A binder for this site on the HEAT repeat domain-containing protein from Nitrospirota faces a mixed chemical problem. The surface combines hydrophobic helical side chains, a polar segment near the N-terminus, and a region where acidic and basic residues lie close together. A partner has to cover the greasy part without leaving charges or hydrogen-bonding groups buried and unsatisfied.

Target sequence: MKRFQDMETFTDEDVEAAIVRNEPDELHLVPLIVALASSDRSFAETVCIRLVSHLDGKVRGNAVTSLGHLARRFRILDSALVRPVIERALLDPDEYVRASAKSAADEIHQFLHWDIAGHIYG

Starting nanobody (VHH): QVQLQESGGGLVQAGGSLRLSCAASGSVTDDAFMGWYRQAPGKQREFVAISIEGRLFYAGSVKGRFTISRDNAKNTVYLQMNSLEPEDTAVYYCNVLIGFPEYWGQGTQVTVSA

The two are predicted to dock like this:
């Protein structure tokens, strides 16, 4: 049986260190973890916003997806910051990022009742 | 569609152990994120542990005491809870994330007496 290693708990310092290391195969997990695990919406939102313009499409896409998770968990986001991010991501050259943006737009619509320009809701 | 059923909760004395199970029915892929959250009376639901892409993450308050594991053949995630404290008293919820939407179980009560 293959044993999974226990992961470290994350602190604000662990998140900052991962951003500084800037290794996409680790960094792409950071927005997901903060959005799913943090009790501090403002911190988690800030981390996601910092990463939505990353050169790596998986890092960028996971940051966009994670904004949807924050909408679901906390029922509030900063509209002025988040709307333009999702709108730009819907037009991203990377297919993964576009799919992430569609998912986030659906979650934001469901839980915050925002309509994101450029997205068709069912 | 995914349905989740938690089990294994109960009453235990401080210092004791419990093992929670969450069986998922329906189409759950091996790459789904599976985890545990808990909610004590009068408090917000909080993160306990999660498996994301083969990596395990824990809340600081449970690190070293709780262990999450997953049996993909049975679509089941487990939470081994050791050295339980009264502050661990809560309803524990299983969570599965397969993109959107997210799925939750109905919860299982864990009560730790002094």
């Amino acid at each position: 049986m293959k044993r999974f290693q226990d992961m470290e708990t994350f602190t604000d310092e662990d998140v900052e260190a991962a951003i500084v290391r800037n290794e996409p195969d680790e960094l792409h997990l950071v927005p997901l973890i903060v959005a799913l695990a943090s009790s501090d919406r403002s911190f988690a939102e800030t981390v996601c916003i910092r990463l939505v313009s990353h050169l790596d499409g998986k890092v960028r896409g996971n940051a966009v997806t994670s904004l949807g998770h924050l909408a679901r968990r906390f029922r509030i986001l900063d509209s002025a910051l988040v709307r333009p991010v999702i709108e730009r991501a819907l037009l991203d050259p990377d297919e993964y990022v576009r799919a992430s943006a569609k998912s986030a737009a659906d979650e934001i619509h469901q839980f915050l009742h925002w309509d994101i320009a450029g997205h068709i809701y069912g | 569609q995914v349905q989740l059923q938690e089990s294994g909760g109960g009453l235990v004395q401080a210092g004791g152990s419990l093992r929670l199970s969450c069986a998922a029915s329906g189409s759950v892929t091996d790459d789904a994120f599976m985890g545990w959250y808990r909610q004590a009376p009068g408090k917000q639901r909080e993160f306990v542990a999660i498996s994301i892409e083969g990596r395990l993450f824990y809340a600081g308050s449970v690190k070293g005491r709780f262990t999450i594991s997953r049996d993909n053949a049975k679509n089941t995630v487990y939470l081994q809870m050791n050295s339980l404290e009264p502050e661990d008293t809560a309803v524990y919820y299983c969570n599965v994330l397969i993109g959107f939407p997210e799925y939750w179980g109905q919860g299982t009560q864990v009560t730790v007496s002094a």

Residues were numbered sequentially along each chain, without an antibody numbering scheme. All structures and effects described here were computed, and none was confirmed by experiment.

In the starting model, the binder's F33 in CDR1 lay against target L32, while framework residues F47 and K63 contacted target A37 and T9. Framework Y37 formed a hydrogen bond with the backbone of target L36. CDR2 faced target H28, L29 and I33, and CDR3 reached from target L36 and H69 to R72, D106 and E107. Each step was made in the working design, the best up to that point, and compared with it.

## Step 1: positions 53 and 57

The first substitutions were E53->D/F57->L, both in CDR2. E53 had formed a hydrogen bond with target H28 and a salt bridge with target K58, and F57 had rested on target I33. With this pair, the binder was predicted to bind far worse, and the starting sequence remained the working design. No reliable binding arrangement emerged. Both side chains became smaller, so lost reach was a plausible cause, although their effects could not be separated.

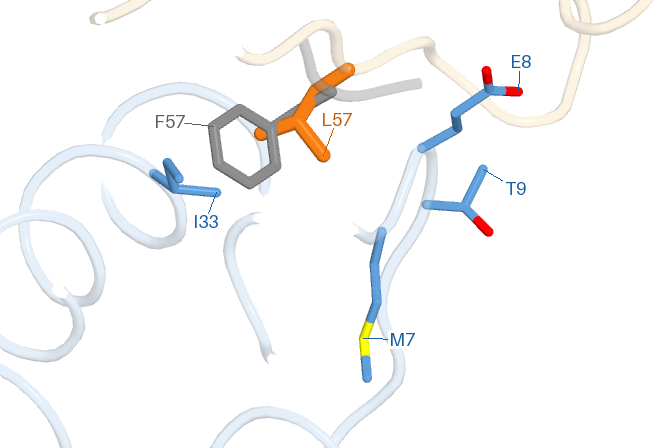
F57->L is shown near target M7, E8, T9 and I33, with the old side chain in gray, the new one in orange and target residues in blue. Here and below, any dashes link polar atoms that lie close in one sampled model; the text follows the consensus of the predictions, so the two can differ.

## Step 2: positions 54 and 102

G54->E/E102->N altered a CDR2 glycine with no consistent target contact and a CDR3 glutamate that had formed a salt bridge with target R72. The complex was predicted to be far less stable, and the pair was discarded. The variant could not be placed on the target with confidence. Asparagine could not form a salt bridge, and replacing glycine may have restricted the loop backbone.

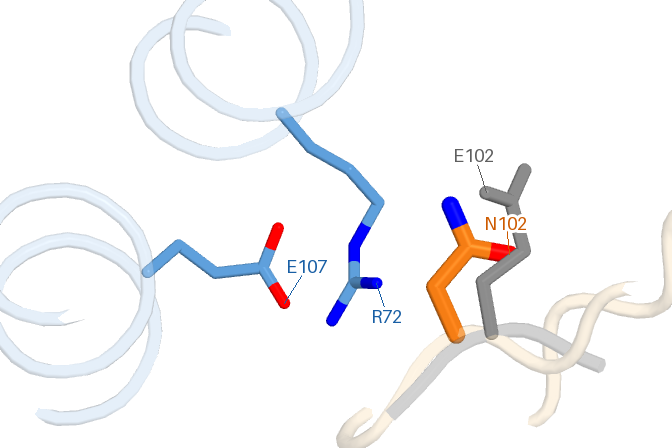
E102->N is shown with target R72 and E107.

## Step 3: positions 58 and 102

Y58->E/E102->I replaced a CDR2 tyrosine that had only grazed target T9, along with the glutamate paired with target R72. Placed in the working design, these substitutions shifted predicted binding very unfavorably and were not kept. The binding geometry became uncertain. Isoleucine put a nonpolar group in charged surroundings, while E58 may have been repelled by the target's acidic N-terminal segment.

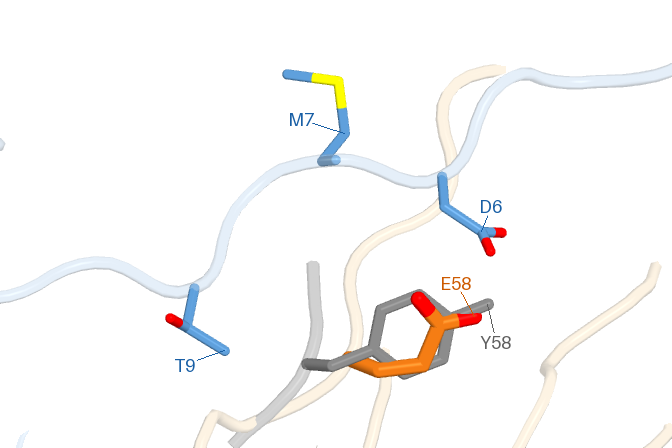
Y58->E, laid onto the earlier design's pose, is shown with target D6, M7 and T9.

## Step 4: positions 54 and 100

G54->E/F100->Y combined the same glycine substitution with a hydroxyl added to CDR3 F100, which had lain against target D106 and E107. For this binder, the pair hindered predicted binding and was dropped. Again there was no dependable model of the complex. G54->E had now appeared in two losing variants, which cast suspicion on it without clearing the tyrosine.

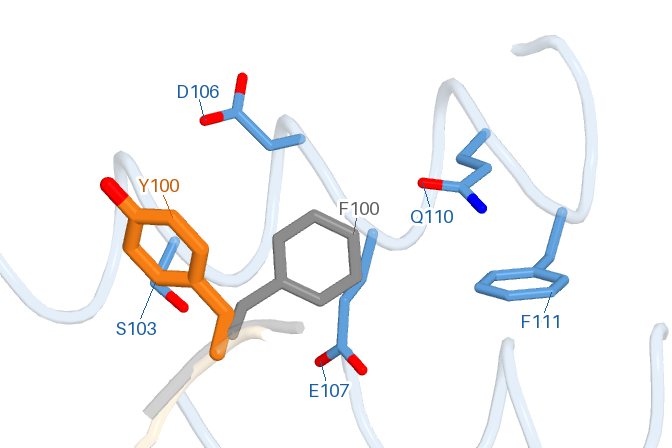
F100->Y, laid onto the earlier design's pose, is shown with target S103, D106, E107, Q110 and F111.

## Step 5: positions 57 and 97

F57->L/L97->K changed two hydrophobic contacts, that of F57 with target I33 and that of CDR3 L97 with target L36 and H69. The modified binder's predicted affinity fell sharply, so the working design was unchanged. No credible pose was found. Burying a lysine beside target L36 would probably be costly, but the loss of the aromatic ring at 57 could also have been responsible.

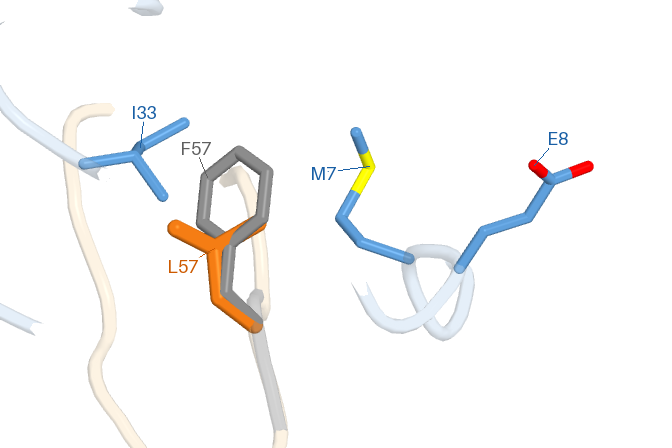
F57->L, laid onto the earlier design's pose, is shown with target M7, E8 and I33.

## Step 6: positions 55 and 56

R55->H/L56->N altered neighboring CDR2 residues. R55 had lain against target L29, and L56 had made marginal contact with target M7. The binder ended up with better predicted binding, and this variant became the working design.

H55 now contacted target Q5, and N56 lightly touched target E8. The unchanged F57 gained contacts with target Q5, E8 and F10, while E53 lost its bonds to target H28 and K58. CDR2 appeared to have settled against the target's N-terminal segment, in a trade that could not be credited to either substitution alone.

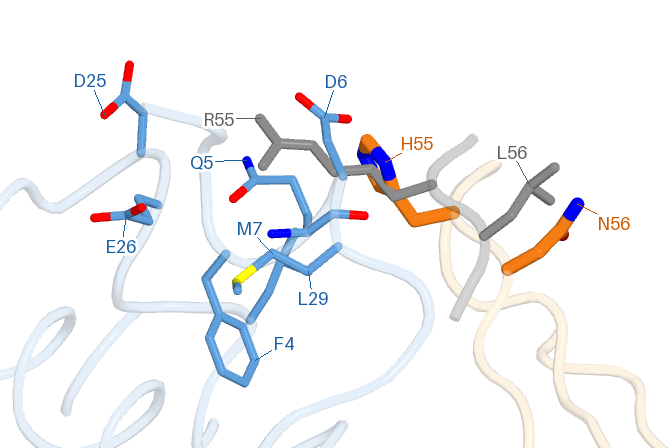
R55->H/L56->N is shown with target residues including Q5, D6, M7 and L29.

## Step 7: positions 52 and 57

I52->L/F57->Y made two conservative changes in CDR2. I52 had contacted target I33, and F57 now sat among target F4, Q5, E8, T9, F10 and I33. The modelled complex was far less stable, and neither substitution was retained. Its arrangement could not be established. A tyrosine hydroxyl may have found no room in this enclosed site, or the different branching of leucine may have spoiled the fit at 52.

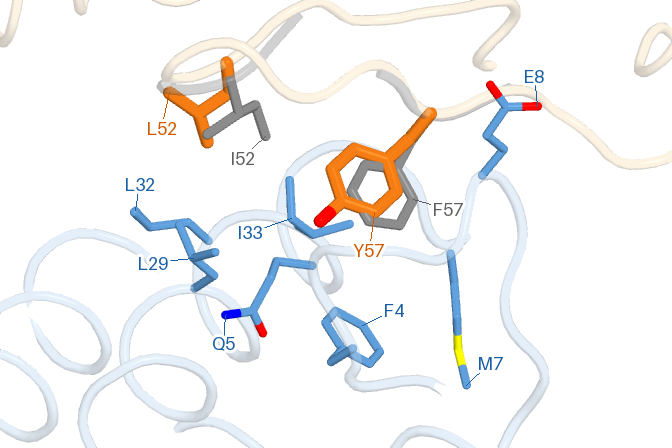
I52->L/F57->Y is shown with target residues including F4, Q5, E8, L29, L32 and I33.

## Step 8: positions 56 and 100

N56->Y/F100->I replaced an asparagine at the edge of target E8 and a phenylalanine then lying against target E107 and Q110. The pair left predicted binding about where it was and was not adopted. Y56 still only brushed target E8, and I100 contacted target S103 instead. Both positions seemed tolerant, although opposing effects could have cancelled.

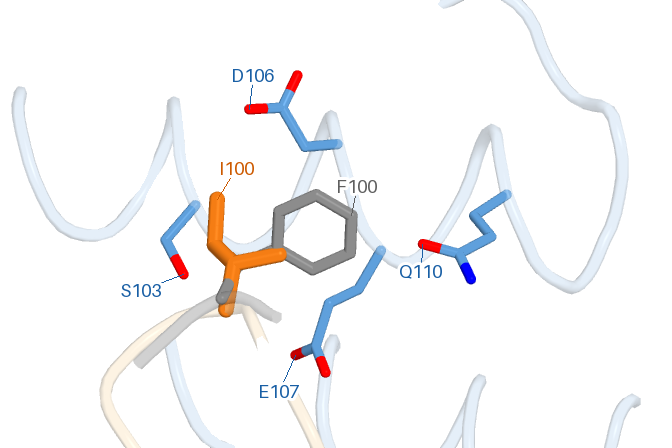
F100->I is shown with target S103, D106, E107 and Q110.

## Step 9: positions 57 and 58

F57->Y/Y58->L changed the enclosed phenylalanine and its neighbor. In the working design, Y58 lay against target E8 and formed a backbone-to-backbone hydrogen bond with it. The pair greatly hindered predicted binding and was rejected. The prediction gave no trustworthy pose. Leucine could in principle keep a backbone bond, so the recurring F57->Y was the likelier cause, though this remained an inference.

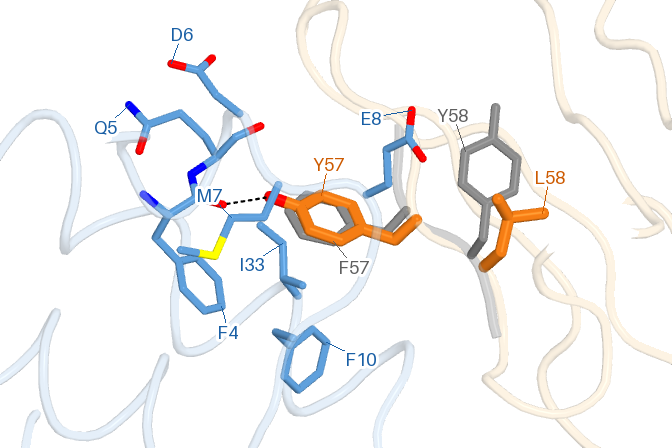
F57->Y/Y58->L is shown with target residues including F4, Q5, E8, F10 and I33.

## Step 10: positions 58 and 100

Y58->F/F100->L removed the hydroxyl from the residue beside target E8 and the ring that had contacted target E107 and Q110. Predicted affinity held roughly steady, and the working design stayed as it was. F58 kept both the backbone bond and the contact with target E8, although binder K63 lost touch with that residue. L100 lay against target D106 and E107. Neither the hydroxyl at 58 nor an aromatic ring at 100 appeared necessary.

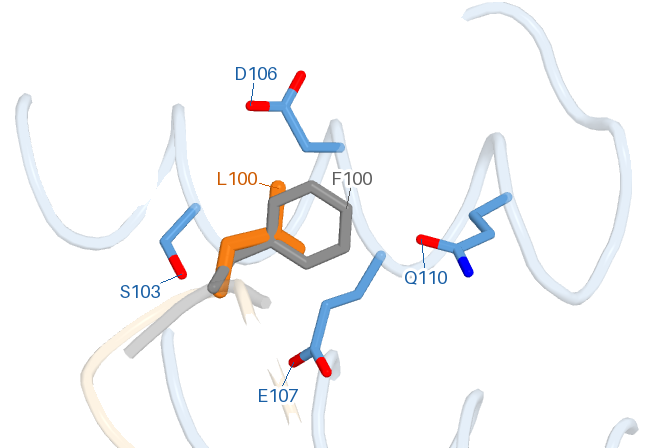
F100->L is shown with target S103, D106, E107 and Q110.

## Step 11: positions 53 and 57

E53->F/F57->L enlarged a residue that now only skimmed target H28 and L29, and shrank the one nestled between the target's N-terminal segment and I33. The binder was predicted to bind far worse, and the pair was set aside. No well-defined complex resulted. Every variant with leucine or tyrosine at 57 had behaved this way, suggesting a specific need for phenylalanine, although each had carried a second substitution.

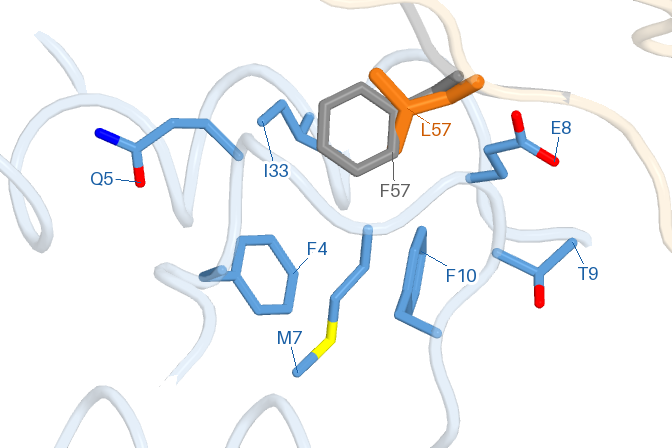
F57->L is shown with target F4, Q5, M7, E8, T9, F10 and I33.

## Step 12: positions 100 and 102

F100->M/E102->R put a flexible side chain in place of the ring beside target E107 and Q110, and reversed the charge that had paired with target R72. The complex was predicted to be more stable, and both substitutions entered the working design.

R102 lay against target D106 and E107, forming a salt bridge with D106 and a backbone hydrogen bond to target Q110. M100 made only slight contact with target S103. Elsewhere, binder Y37 reached target R73, I52 reached target L32, and N95 formed a hydrogen bond with target R72. Arginine's length and charge probably suited the acidic patch, though a contribution from methionine could not be excluded.

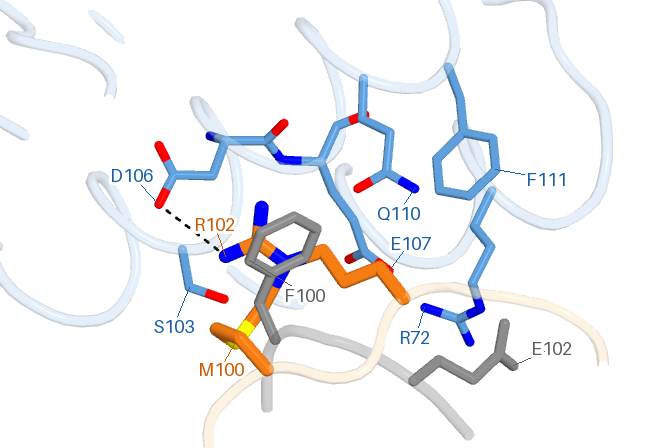
F100->M/E102->R is shown with target R72, S103, D106, E107, Q110 and F111.

## Step 13: positions 58 and 102

Y58->K/R102->D replaced the tyrosine bonded to target E8 and the arginine engaged with target D106, E107 and Q110. The substitutions shifted predicted binding unfavorably and were not carried forward.

K58 preserved the backbone bond and contact with target E8, whereas D102 turned to a salt bridge with target R72. M100 gained contacts with target E107 and Q110, but Y37 lost target R73, I52 lost target L32, and H55 lost a hydrogen bond to target D6. Pairing with target R72 seemed a poorer option than engaging the acidic patch, although lysine may have added to the loss.

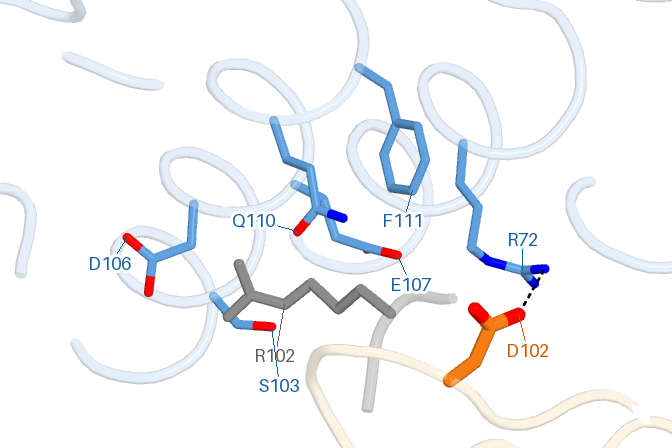
R102->D is shown with target R72, S103, D106, E107, Q110 and F111.

## Step 14: positions 53 and 97

E53->N/L97->I neutralized the glutamate at the margin of target H28 and L29, and changed the branching of the leucine against target H69. The pair strongly hindered predicted binding and was discarded.

N53 grazed target L29, and I97 contacted target L36 and H69. R102 formed a salt bridge with target E107 but came close to the like-charged target R72 and lost its backbone bond to target Q110. N95 also lost its bond to target R72. The β-branched isoleucine may have displaced CDR3, but these changes only partly explained so large a loss.

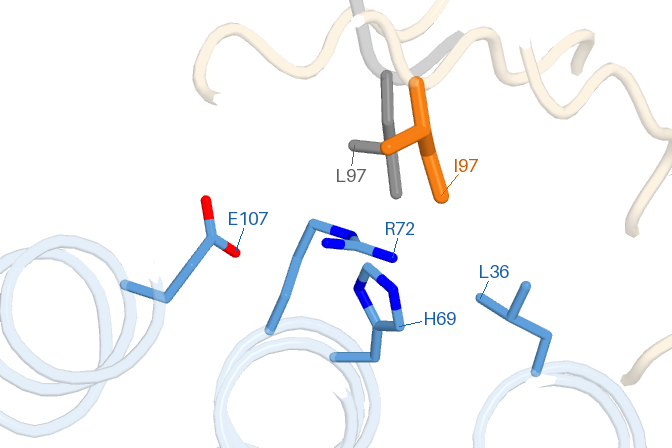
L97->I is shown with target L36, H69, R72 and E107.

## Step 15: positions 55 and 102

H55->D/R102->H replaced a histidine that had contacted target Q5 and hydrogen-bonded to target D6, together with the arginine bridged to target D106. Predicted affinity fell steeply, and the working design was retained. The variant's position on the target was unresolved. D55 would probably repel target D6, and the shorter, mostly neutral H102 was unlikely to replace arginine's salt bridge.

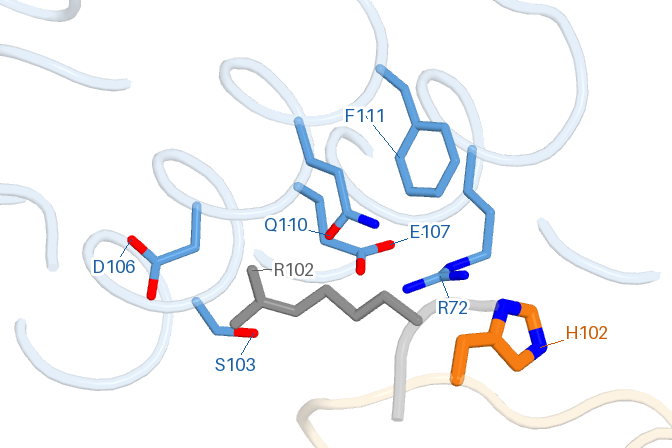
R102->H is shown with target R72, S103, D106, E107, Q110 and F111.

## Step 16: positions 33 and 98

F33->I/I98->Q changed the CDR1 residue then resting on target L36 and a CDR3 residue with no persistent target contact. The binder ended up with far better predicted binding, and this variant became the working design.

I33 of the binder kept the contact with target L36, and Q98 remained without a stable partner. I52 gained target L29 and M100 gained target D106 and E107, while N95 lost its bond to target R72. The smaller residue at 33 may have allowed closer seating, and glutamine may have suited an exposed position. The contacts did not account for the size of the gain or show which substitution produced it.

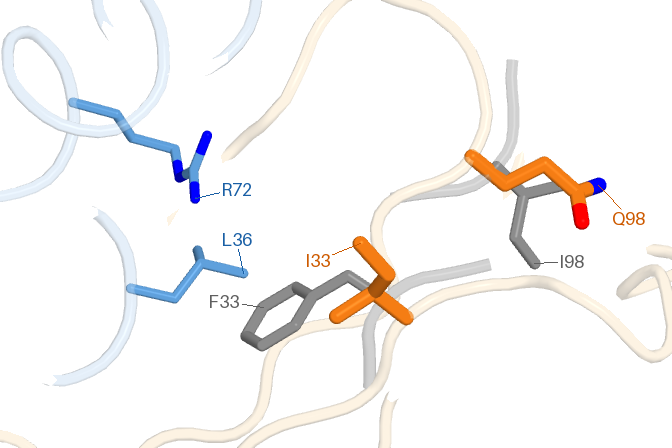
F33->I/I98->Q is shown with target L36 and R72.

## Step 17: positions 55 and 102

H55->R/R102->E restored two starting residues. H55 had hydrogen-bonded to target D6 and the backbone of target Q5. R102, though close to target R72, had formed a salt bridge with target E107 and a backbone bond to target Q110. The complex was predicted to be far less stable, and the reversions were rejected.

R55 touched target Q5 without either hydrogen bond, and E102 paired again with target R72. F57 exchanged target T9 for M7 and L97 regained target H69, while Y37 lost target R73 and I52 lost target I33. The result supported the value of H55 and R102 together without ranking them.

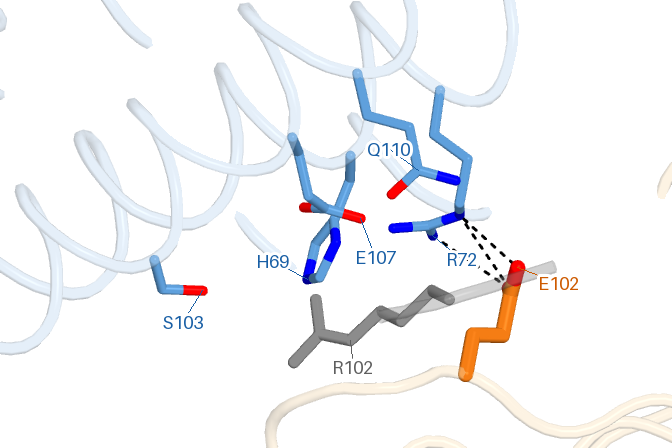
R102->E is shown with target H69, R72, S103, E107 and Q110.

## The final design and what the target favors

The best design overall came from step 16 and carried F33->I/R55->H/L56->N/I98->Q/F100->M/E102->R. It was predicted to bind far better than the starting nanobody, with a confidently modelled interface.

Final sequence: QVQLQESGGGLVQAGGSLRLSCAASGSVTDDAIMGWYRQAPGKQREFVAISIEGHNFYAGSVKGRFTISRDNAKNTVYLQMNSLEPEDTAVYYCNVLQGMPRYWGQGTQVTVSA

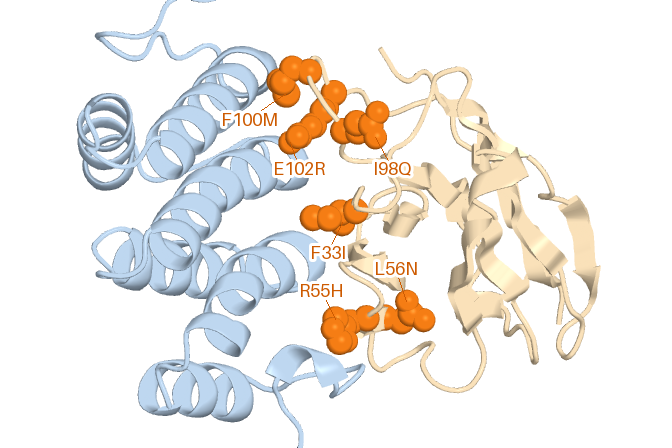
The final complex is shown with the target in pale blue, the binder in pale orange and side chains that differ from the start as orange spheres.

The predictions favored nonpolar cover for target L29, L32, I33, L36 and A37, supplied by binder I33, F47, I50, I52 and L97. Framework Y37 and W104 added hydrogen bonds to the backbones of target L36 and R72. Along the target's N-terminal segment, they favored phenylalanine at binder position 57, a compact hydrogen-bonding histidine at 55, and a backbone bond from 58 to target E8, with tyrosine or phenylalanine serving about equally. At 102, they favored a long, positive side chain directed toward target D106 and E107, even with target R72 nearby. Position 56 accepted asparagine or tyrosine, and 100 accepted several nonpolar residues. Glutamine at 98 accompanied the largest gain without a defined contact.

The predictions argued against replacing F57, placing an acid at 54, 55 or 58, and exchanging R102 for an acid or histidine. Even conservative changes at 52, 53 and 97 appeared only in variants with much weaker predicted binding. Because every substitution was tested in a pair, these preferences were best supported where they recurred, at positions 57 and 102.